Minibinder design against a phage head closure protein

A phenylalanine near the N terminus of this phage head closure protein marks the binding site, together with a tryptophan and two arginines from further along the chain.

Target sequence: MAYHFNNKIEILGMKSMINDEGGFEEIETTIFKPWADIKTMRASEFEAMGFTVTSVLIRFIIRYRKGIELDHKVKYNGDMYKIESFENDDGKNHTITIFAKAFA

Starting binder, 77 residues: LSEEEIQELADYATNVAYRLKNGLKPERPDFLAKGATEEDIREAVDIAYRTLRATGYGLSEEDKERMIRLVKEALAA

Predicted structure:
């Protein structure tokens, strides 16, 4: 079994809306609710990737989707995670691995 | 179905395949796919099936047909 797509997560992004004063207001909105495999990373794996090991780091592995950005966030189990990076695994549009840190 | 609805259905189908391979029943979907045709369901399942095959799931053509049946049943419930 390659991946365990058995954890529902939310990916949140900012959406600009025009407020009642004619200005822009940014609203955080759920943009995707994919099923993910969730893997913790050992400190040595993070250091090899150039990350500083200062908090719990998690990989979220999802089915490939367009529209994921570095300023998006992941919500899982009531916790928010900052996206540090993501990659199109092997460049083949099959899966995306999101590397994330919990907000302290 | 819209393109976004097809993608949402494909995300659901990905989990259906996971559960199928682990001997688990599908969860009830948390979205509505009113008006989903057989063609829509087959398209969404095909998207999930191709992705999962590429990631090493070992899915057969029979498994694909099972996924289609399970998704149809879940949407009908």
């Amino acid at each position: 079994m390659a991946y365990h797509f058995n954890n529902k997560i939310e990916i949140l992004g900012m959406k600009s809306m025009i407020n009642d004063e004619g200005g822009f207001e940014e609203i955080e909105t759920t943009i995707f609710k994919p099923w993910a495999d969730i893997k913790t990373m050992r400190a040595s794996e993070f250091e090899a990737m150039g990350f500083t090991v200062t908090s719990v780091l998690i990989r979220f592995i999802i089915r490939y989707r367009k529209g994921i950005e570095l300023d998006h966030k992941v919500k899982y189990n009531g916790d928010m995670y900052k996206i540090e990076s993501f990659e199109n695994d092997d460049g083949k549009n099959h899966t995306i691995t999101i590397f994330a840190k919990a907000f302290a | 179905l819209s393109e976004e609805e097809i993608q949402e259905l494909a995300d659901y189908a990905t989990n259906v395949a996971y559960r199928l391979k682990n001997g688990l029943k599908p969860e009830r979907p948390d979205f509505l796919a009113k008006g989903a045709t057989e063609e829509d369901i087959r398209e969404a399942v095909d998207i999930a099936y191709r992705t999962l095959r590429a990631t090493g799931y070992g899915l057969s053509e029979e498994d694909k047909e099972r996924m289609i049946r399970l998704v149809k049943e879940a949407l009908a419930a």

All structures and binding outcomes here come from prediction, with no laboratory test behind them. The binder starts with its first two helices around target Phe5, and its Glu4, Gln7 and Asp11 facing target Arg63 and Arg65. Each variant is compared with the working design, the best so far. Residues belong to the binder unless marked as the target's.

The first variant has glutamate in place of Gln7, glycine in place of Ala17, histidine in place of Asn22 and leucine in place of Ile47. It is predicted to be beneficial and becomes the working design. Glu7 keeps a backbone hydrogen bond to target Arg63 and turns the side-chain hydrogen bond into a salt bridge. That charge pairing is the likeliest gain, since the other three positions have little or no target contact.

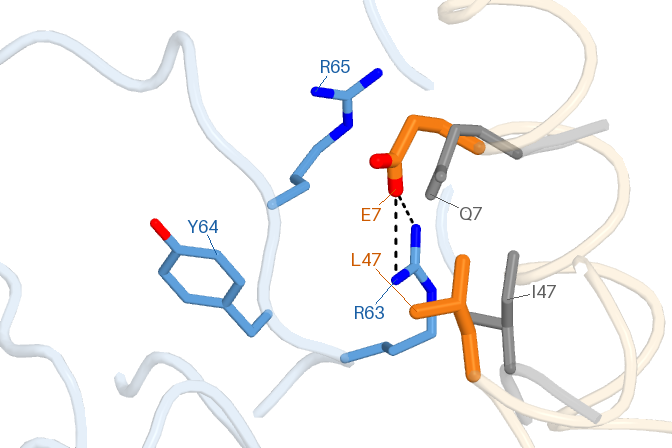
Glutamate in place of Gln7 and leucine in place of Ile47 near target Arg63 and Arg65, with old side chains gray, new ones orange and target residues blue. Each close-up shows one of several predicted models, with close polar atoms joined by dashes; the text follows the consensus of the predictions, so the two can differ.

Serine in place of Ala10, isoleucine in place of both Thr51 and Leu52, and phenylalanine in place of Gly56 are strongly disfavored by the calculation, which finds no reliable binding mode. Thr51 and Leu52 both lie against target Phe5 in the working design, and Thr51 hydrogen-bonds to the backbone of target His94. Reshaping this patch may be costly.

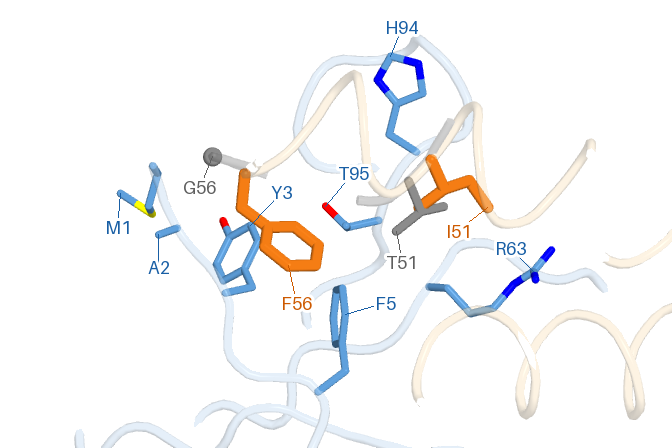
Isoleucine in place of Thr51 and phenylalanine in place of Gly56, with target Tyr3, Phe5 and His94.

With proline in place of Arg28, leucine in place of Ala44 and glutamate in place of Thr55, predicted binding is reduced. Only position 55 touches the target. Threonine there forms a main-chain hydrogen bond with target Tyr3 and rests on target Phe5; glutamate loses both and reaches target Thr95. A long, charged side chain seems ill suited to this aromatic corner.

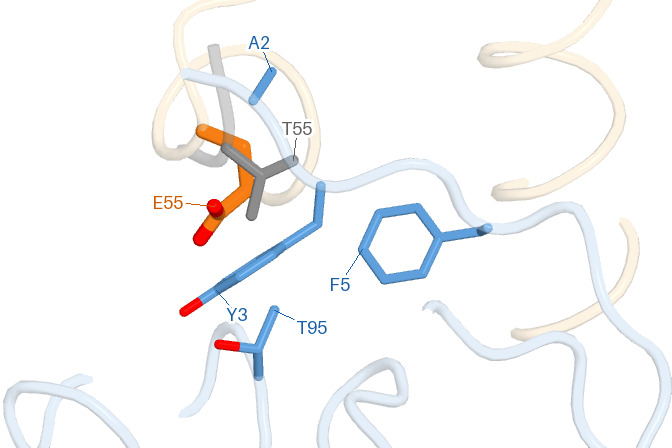
Glutamate in place of Thr55 beside target Tyr3, Phe5 and Thr95.

Lysine in place of Glu7, arginine in place of Glu8, glycine in place of Ala10 and isoleucine in place of Leu47 score far below the working design, leaving the placement uncertain. Positive charge where Glu7 pairs with target Arg63 is probably repelled, and glycine may loosen helix 1.

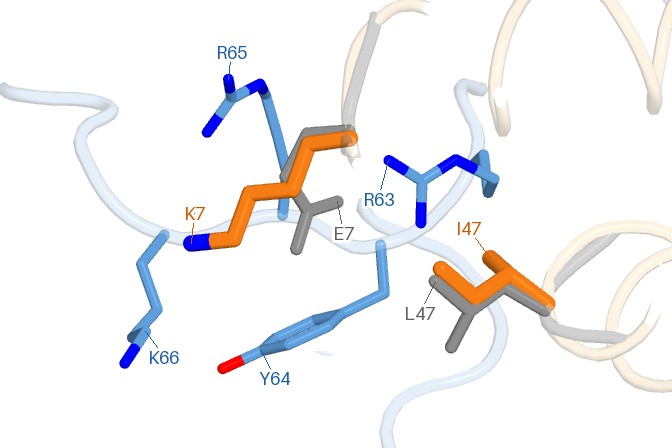
Lysine in place of Glu7 and isoleucine in place of Leu47, overlaid on the working pose near target Arg63 and Arg65.

Phenylalanine in place of both Glu4 and Leu52, tyrosine in place of Ala10 and tryptophan in place of Thr55 are computed to be highly unfavorable. No dependable complex emerges. Ala10 already touches target Arg63, and Leu52 and Thr55 touch target Phe5, so large rings may not fit.

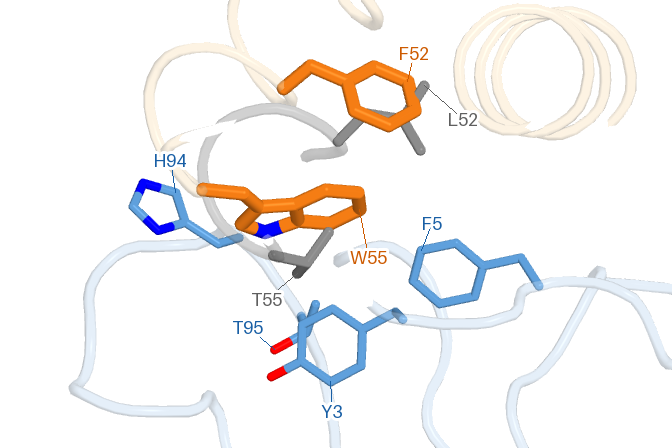
Tryptophan in place of Thr55 and phenylalanine in place of Leu52, with target Tyr3, Phe5 and His94.

A variant with lysine in place of both Glu7 and Gly56, asparagine in place of Asp11 and isoleucine in place of Leu47 is predicted to be severely deleterious. It removes both acids that pair with target Arg63, which could explain why the model cannot settle on a pose.

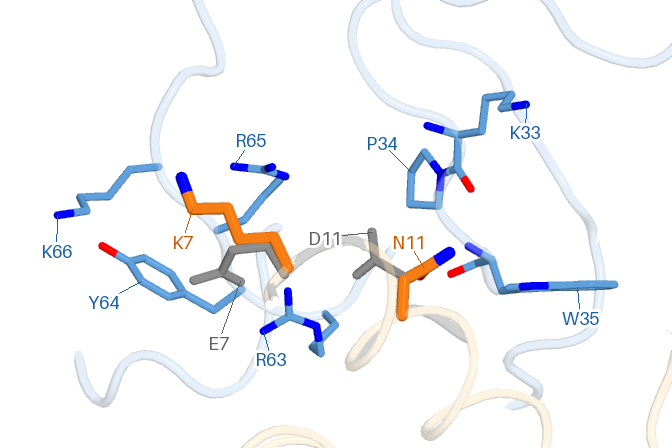
Asparagine in place of Asp11 and lysine in place of Glu7, overlaid on the working pose by target Pro34, Arg63 and Arg65.

Tyrosine in place of Asn15, proline in place of Asp30, glutamate in place of Thr55 and isoleucine in place of Ala74 score below the working design. Tyr15 still meets target Trp35 but lacks the asparagine's hydrogen bond to the backbone of target Phe5. Pro30 gives up a salt bridge to target Lys8, and Glu55 again loses the main-chain bond to target Tyr3. These losses apparently outweigh a new bridge from Glu7 to target Arg65.

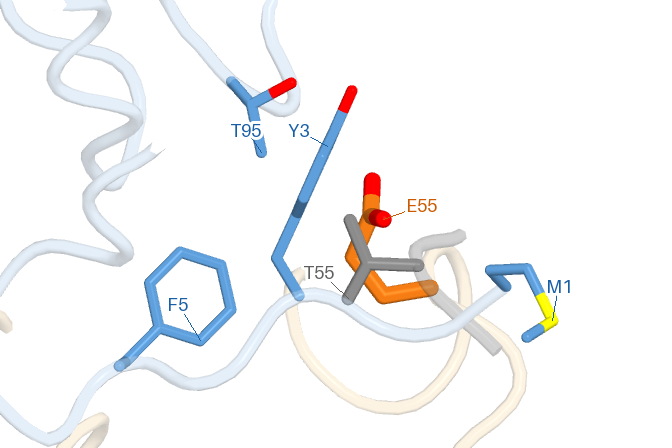
Glutamate in place of Thr55, with target Met1, Tyr3, Phe5 and Thr95.

With lysine in place of Glu4, glutamate in place of Asp11 and tyrosine in place of Asn15, predicted binding is sharply reduced and the docking is unreliable. Tyr15 allowed a pose in the previous variant, so suspicion falls on the positive charge near target Arg65, or on the longer acid reaching for target Arg63.

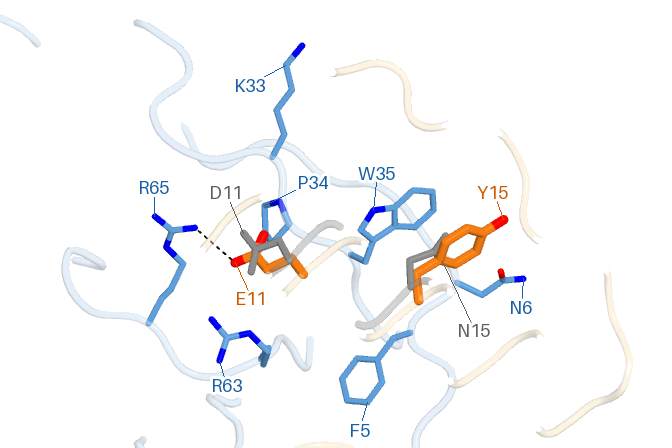
Glutamate in place of Asp11 and tyrosine in place of Asn15 near target Phe5, Trp35 and Arg63.

Leucine in place of Ala10, tyrosine in place of Asn15, alanine in place of Glu27 and glutamate in place of Thr55 are heavily disfavored by the calculation, with no trustworthy pose. Tyr15 and Glu55 have docked together before. The further damage may come from crowding target Arg63 at position 10, or from losing Glu27's contact with target Trp35.

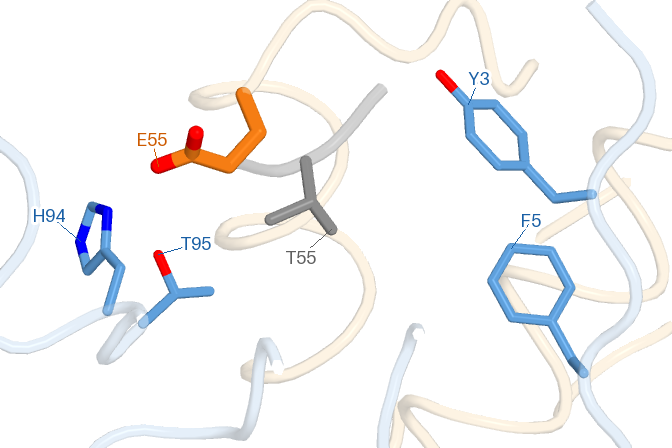
Glutamate in place of Thr55 among target Tyr3, Phe5, His94 and Thr95.

Valine in place of Thr14, proline in place of Lys34, serine in place of Thr55 and alanine in place of Glu62 score above the working design and are carried forward. Val14 keeps the contact with target Phe5 and adds one with target Arg63, while Ser55 preserves the threonine's interactions. Glu7 also gains a salt bridge to target Arg65. Nonpolar packing at position 14 plausibly helps, though it is not tested alone; positions 34 and 62 make no lasting contact.

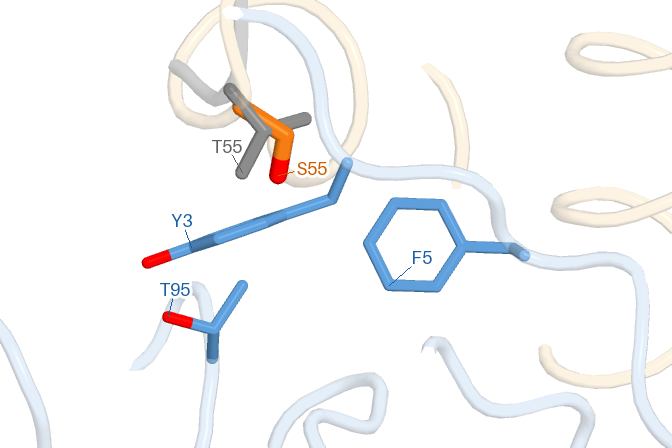
Serine in place of Thr55 beside target Tyr3, Phe5 and Thr95.

Isoleucine in place of both Glu8 and Val14, asparagine in place of Asp30 and tyrosine in place of Ala54 are computed to be very unfavorable. Ile14 keeps the valine's partners, and Tyr54 adds hydrogen bonds to target Asp90 and the backbone of target Asp89. However, position 30 loses its salt bridges to target Lys8 and Lys33, and Glu7 its bridge to target Arg65. The lost charge pairs may matter more than the added contacts.

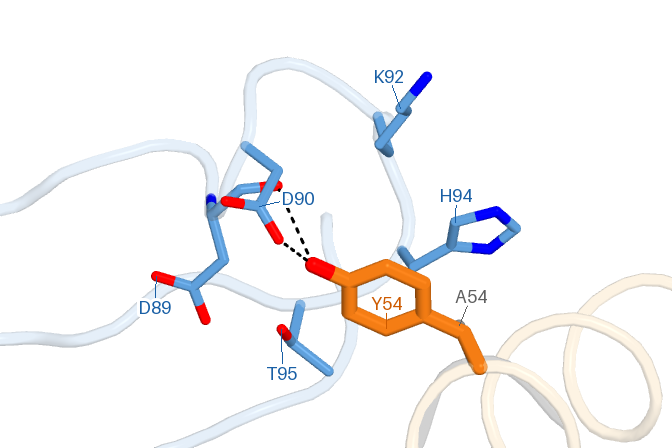
Tyrosine in place of Ala54, with target Asp89, Asp90, Lys92 and His94.

Tryptophan in place of Glu7, glutamine in place of Thr51 and leucine in place of Gly56 are predicted to be deleterious. Trp7 spreads onto target Phe32 and Pro34, but cannot form salt bridges with the arginines, and Glu4 and Asp11 also disengage from target Arg65. Gln51 comes off target Phe5. Broader packing seems a poor exchange for charge pairing here.

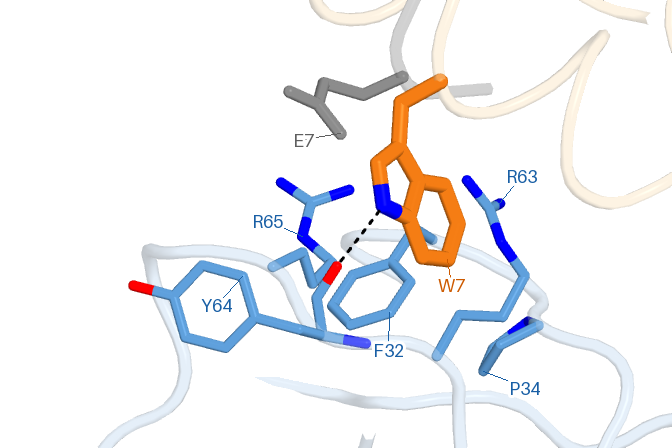
Tryptophan in place of Glu7 among target Phe32, Pro34, Arg63 and Arg65.

Methionine in place of Asp11, isoleucine in place of both Tyr12 and Asn15, and asparagine in place of Thr51 score far below the working design, with no convincing complex. The nonpolar replacements can supply neither Asp11's bridges to the target arginines nor Asn15's hydrogen bond to the target backbone.

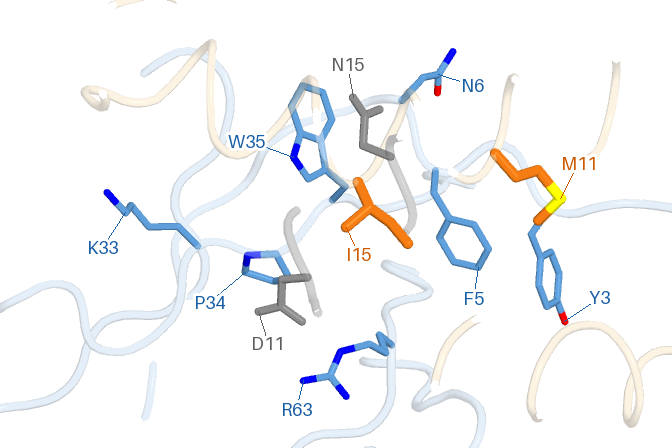
Methionine in place of Asp11 and isoleucine in place of Asn15, overlaid on the working pose by target Phe5, Trp35 and Arg63.

With arginine in place of Tyr12, phenylalanine in place of Tyr18 and lysine in place of Arg50, predicted binding is greatly reduced and the pose becomes doubtful. Tyr18 hydrogen-bonds to target His4 and Asn6, so its missing hydroxyl is one suspect. Positions 12 and 50 only graze the target, but could also contribute.

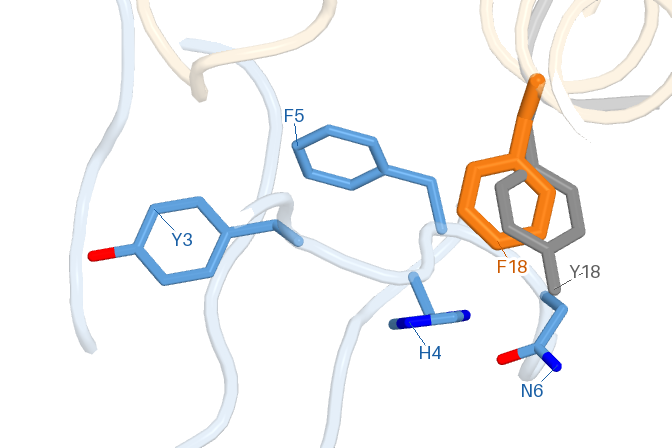
Phenylalanine in place of Tyr18, overlaid on the working pose by target His4, Phe5 and Asn6.

Lysine in place of Glu4, methionine in place of Glu7, phenylalanine in place of Asp11 and glutamine in place of Arg50 are computed to be strongly unfavorable. All three acids facing the target arginines are gone, a likely reason that no credible pose remains.

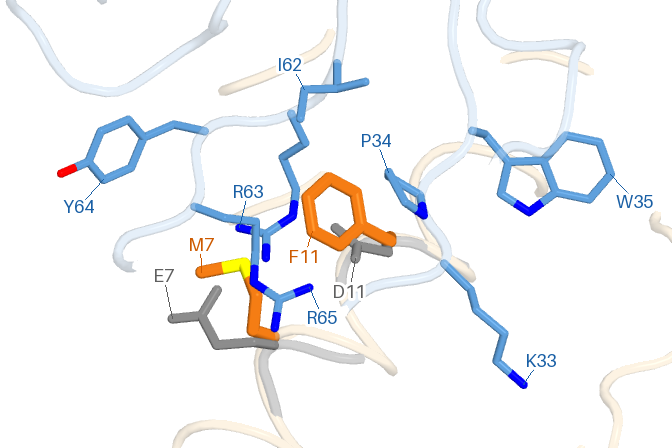
Phenylalanine in place of Asp11 and methionine in place of Glu7, overlaid on the working pose near target Arg63 and Arg65.

Leucine in place of Glu4, methionine in place of Tyr18, arginine in place of Glu27 and valine in place of Tyr57 are disfavored by the calculation. Positions 4 and 7 lose their bridges to target Arg65, and Val57 loses the hydrogen bond to the backbone of target Tyr3. Met18 still lies on target His4 and Phe5 without hydrogen bonding, so a pose can survive without the hydroxyl.

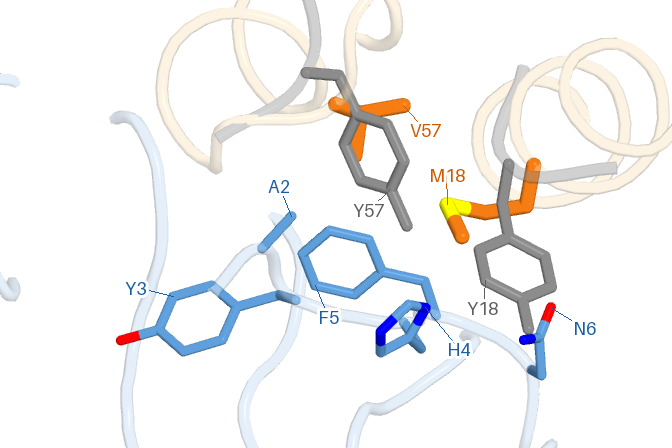
Methionine in place of Tyr18 and valine in place of Tyr57 along target Ala2 to Asn6.

Glycine in place of Ala10, isoleucine in place of both Tyr12 and Tyr18, and histidine in place of Arg50 are predicted to be highly deleterious, giving no well-defined complex. Helix 1 gives up Ala10's contact with target Arg63 and Tyr18's hydrogen bonds, and may itself be less stable.

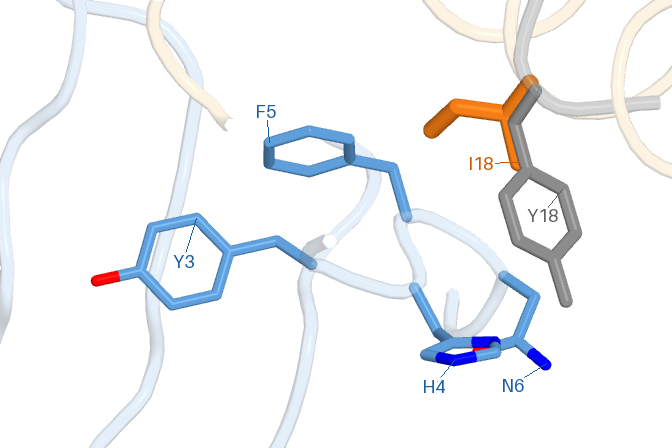
Isoleucine in place of Tyr18, overlaid on the working pose by target His4, Phe5 and Asn6.

With methionine in place of Lys21, lysine in place of Phe31 and aspartate in place of Leu32, predicted binding is improved, and the mutations are kept. None of these positions holds a steady target contact before or after, and Asp30 loses its bridge to target Lys33. The contacts do not explain the gain.

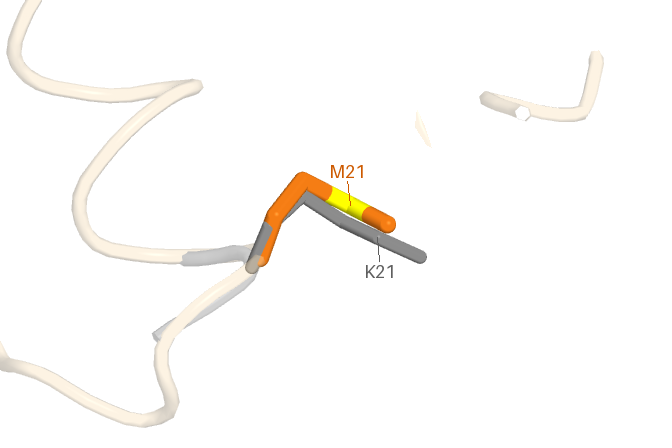
Methionine in place of Lys21, with no target residue close enough to show.

This last variant is the best overall, scoring far above the start with a confidently modelled interface.

Final sequence: LSEEEIEELADYAVNVGYRLMHGLKPERPDKDAPGATEEDIREAVDLAYRTLRASGYGLSEADKERMIRLVKEALAA

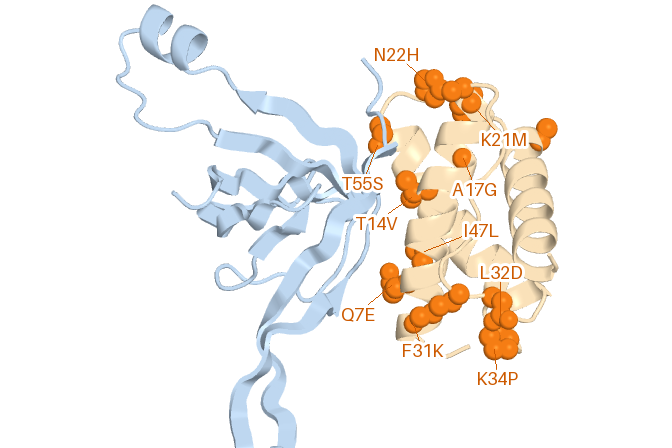
The final complex, target in pale blue and binder in pale orange, with side chains that differ from the start as orange spheres.

The predictions favor acids at binder positions 4, 7 and 11 facing target Arg63 and Arg65, a small alanine at 10, and aspartate at 30 for target Lys8. Around target Phe5 they favor compact side chains: Val14, Thr51, Leu52, and serine or threonine at 55. Asn15, Tyr18 and Tyr57 supply hydrogen bonds along the target's N-terminal segment. Since mutations always come in groups, individual roles remain inferences. The calculations argue against positive or nonpolar replacements for the acids, long or bulky side chains at 10 and 55, and trading polar anchors for extra contact area.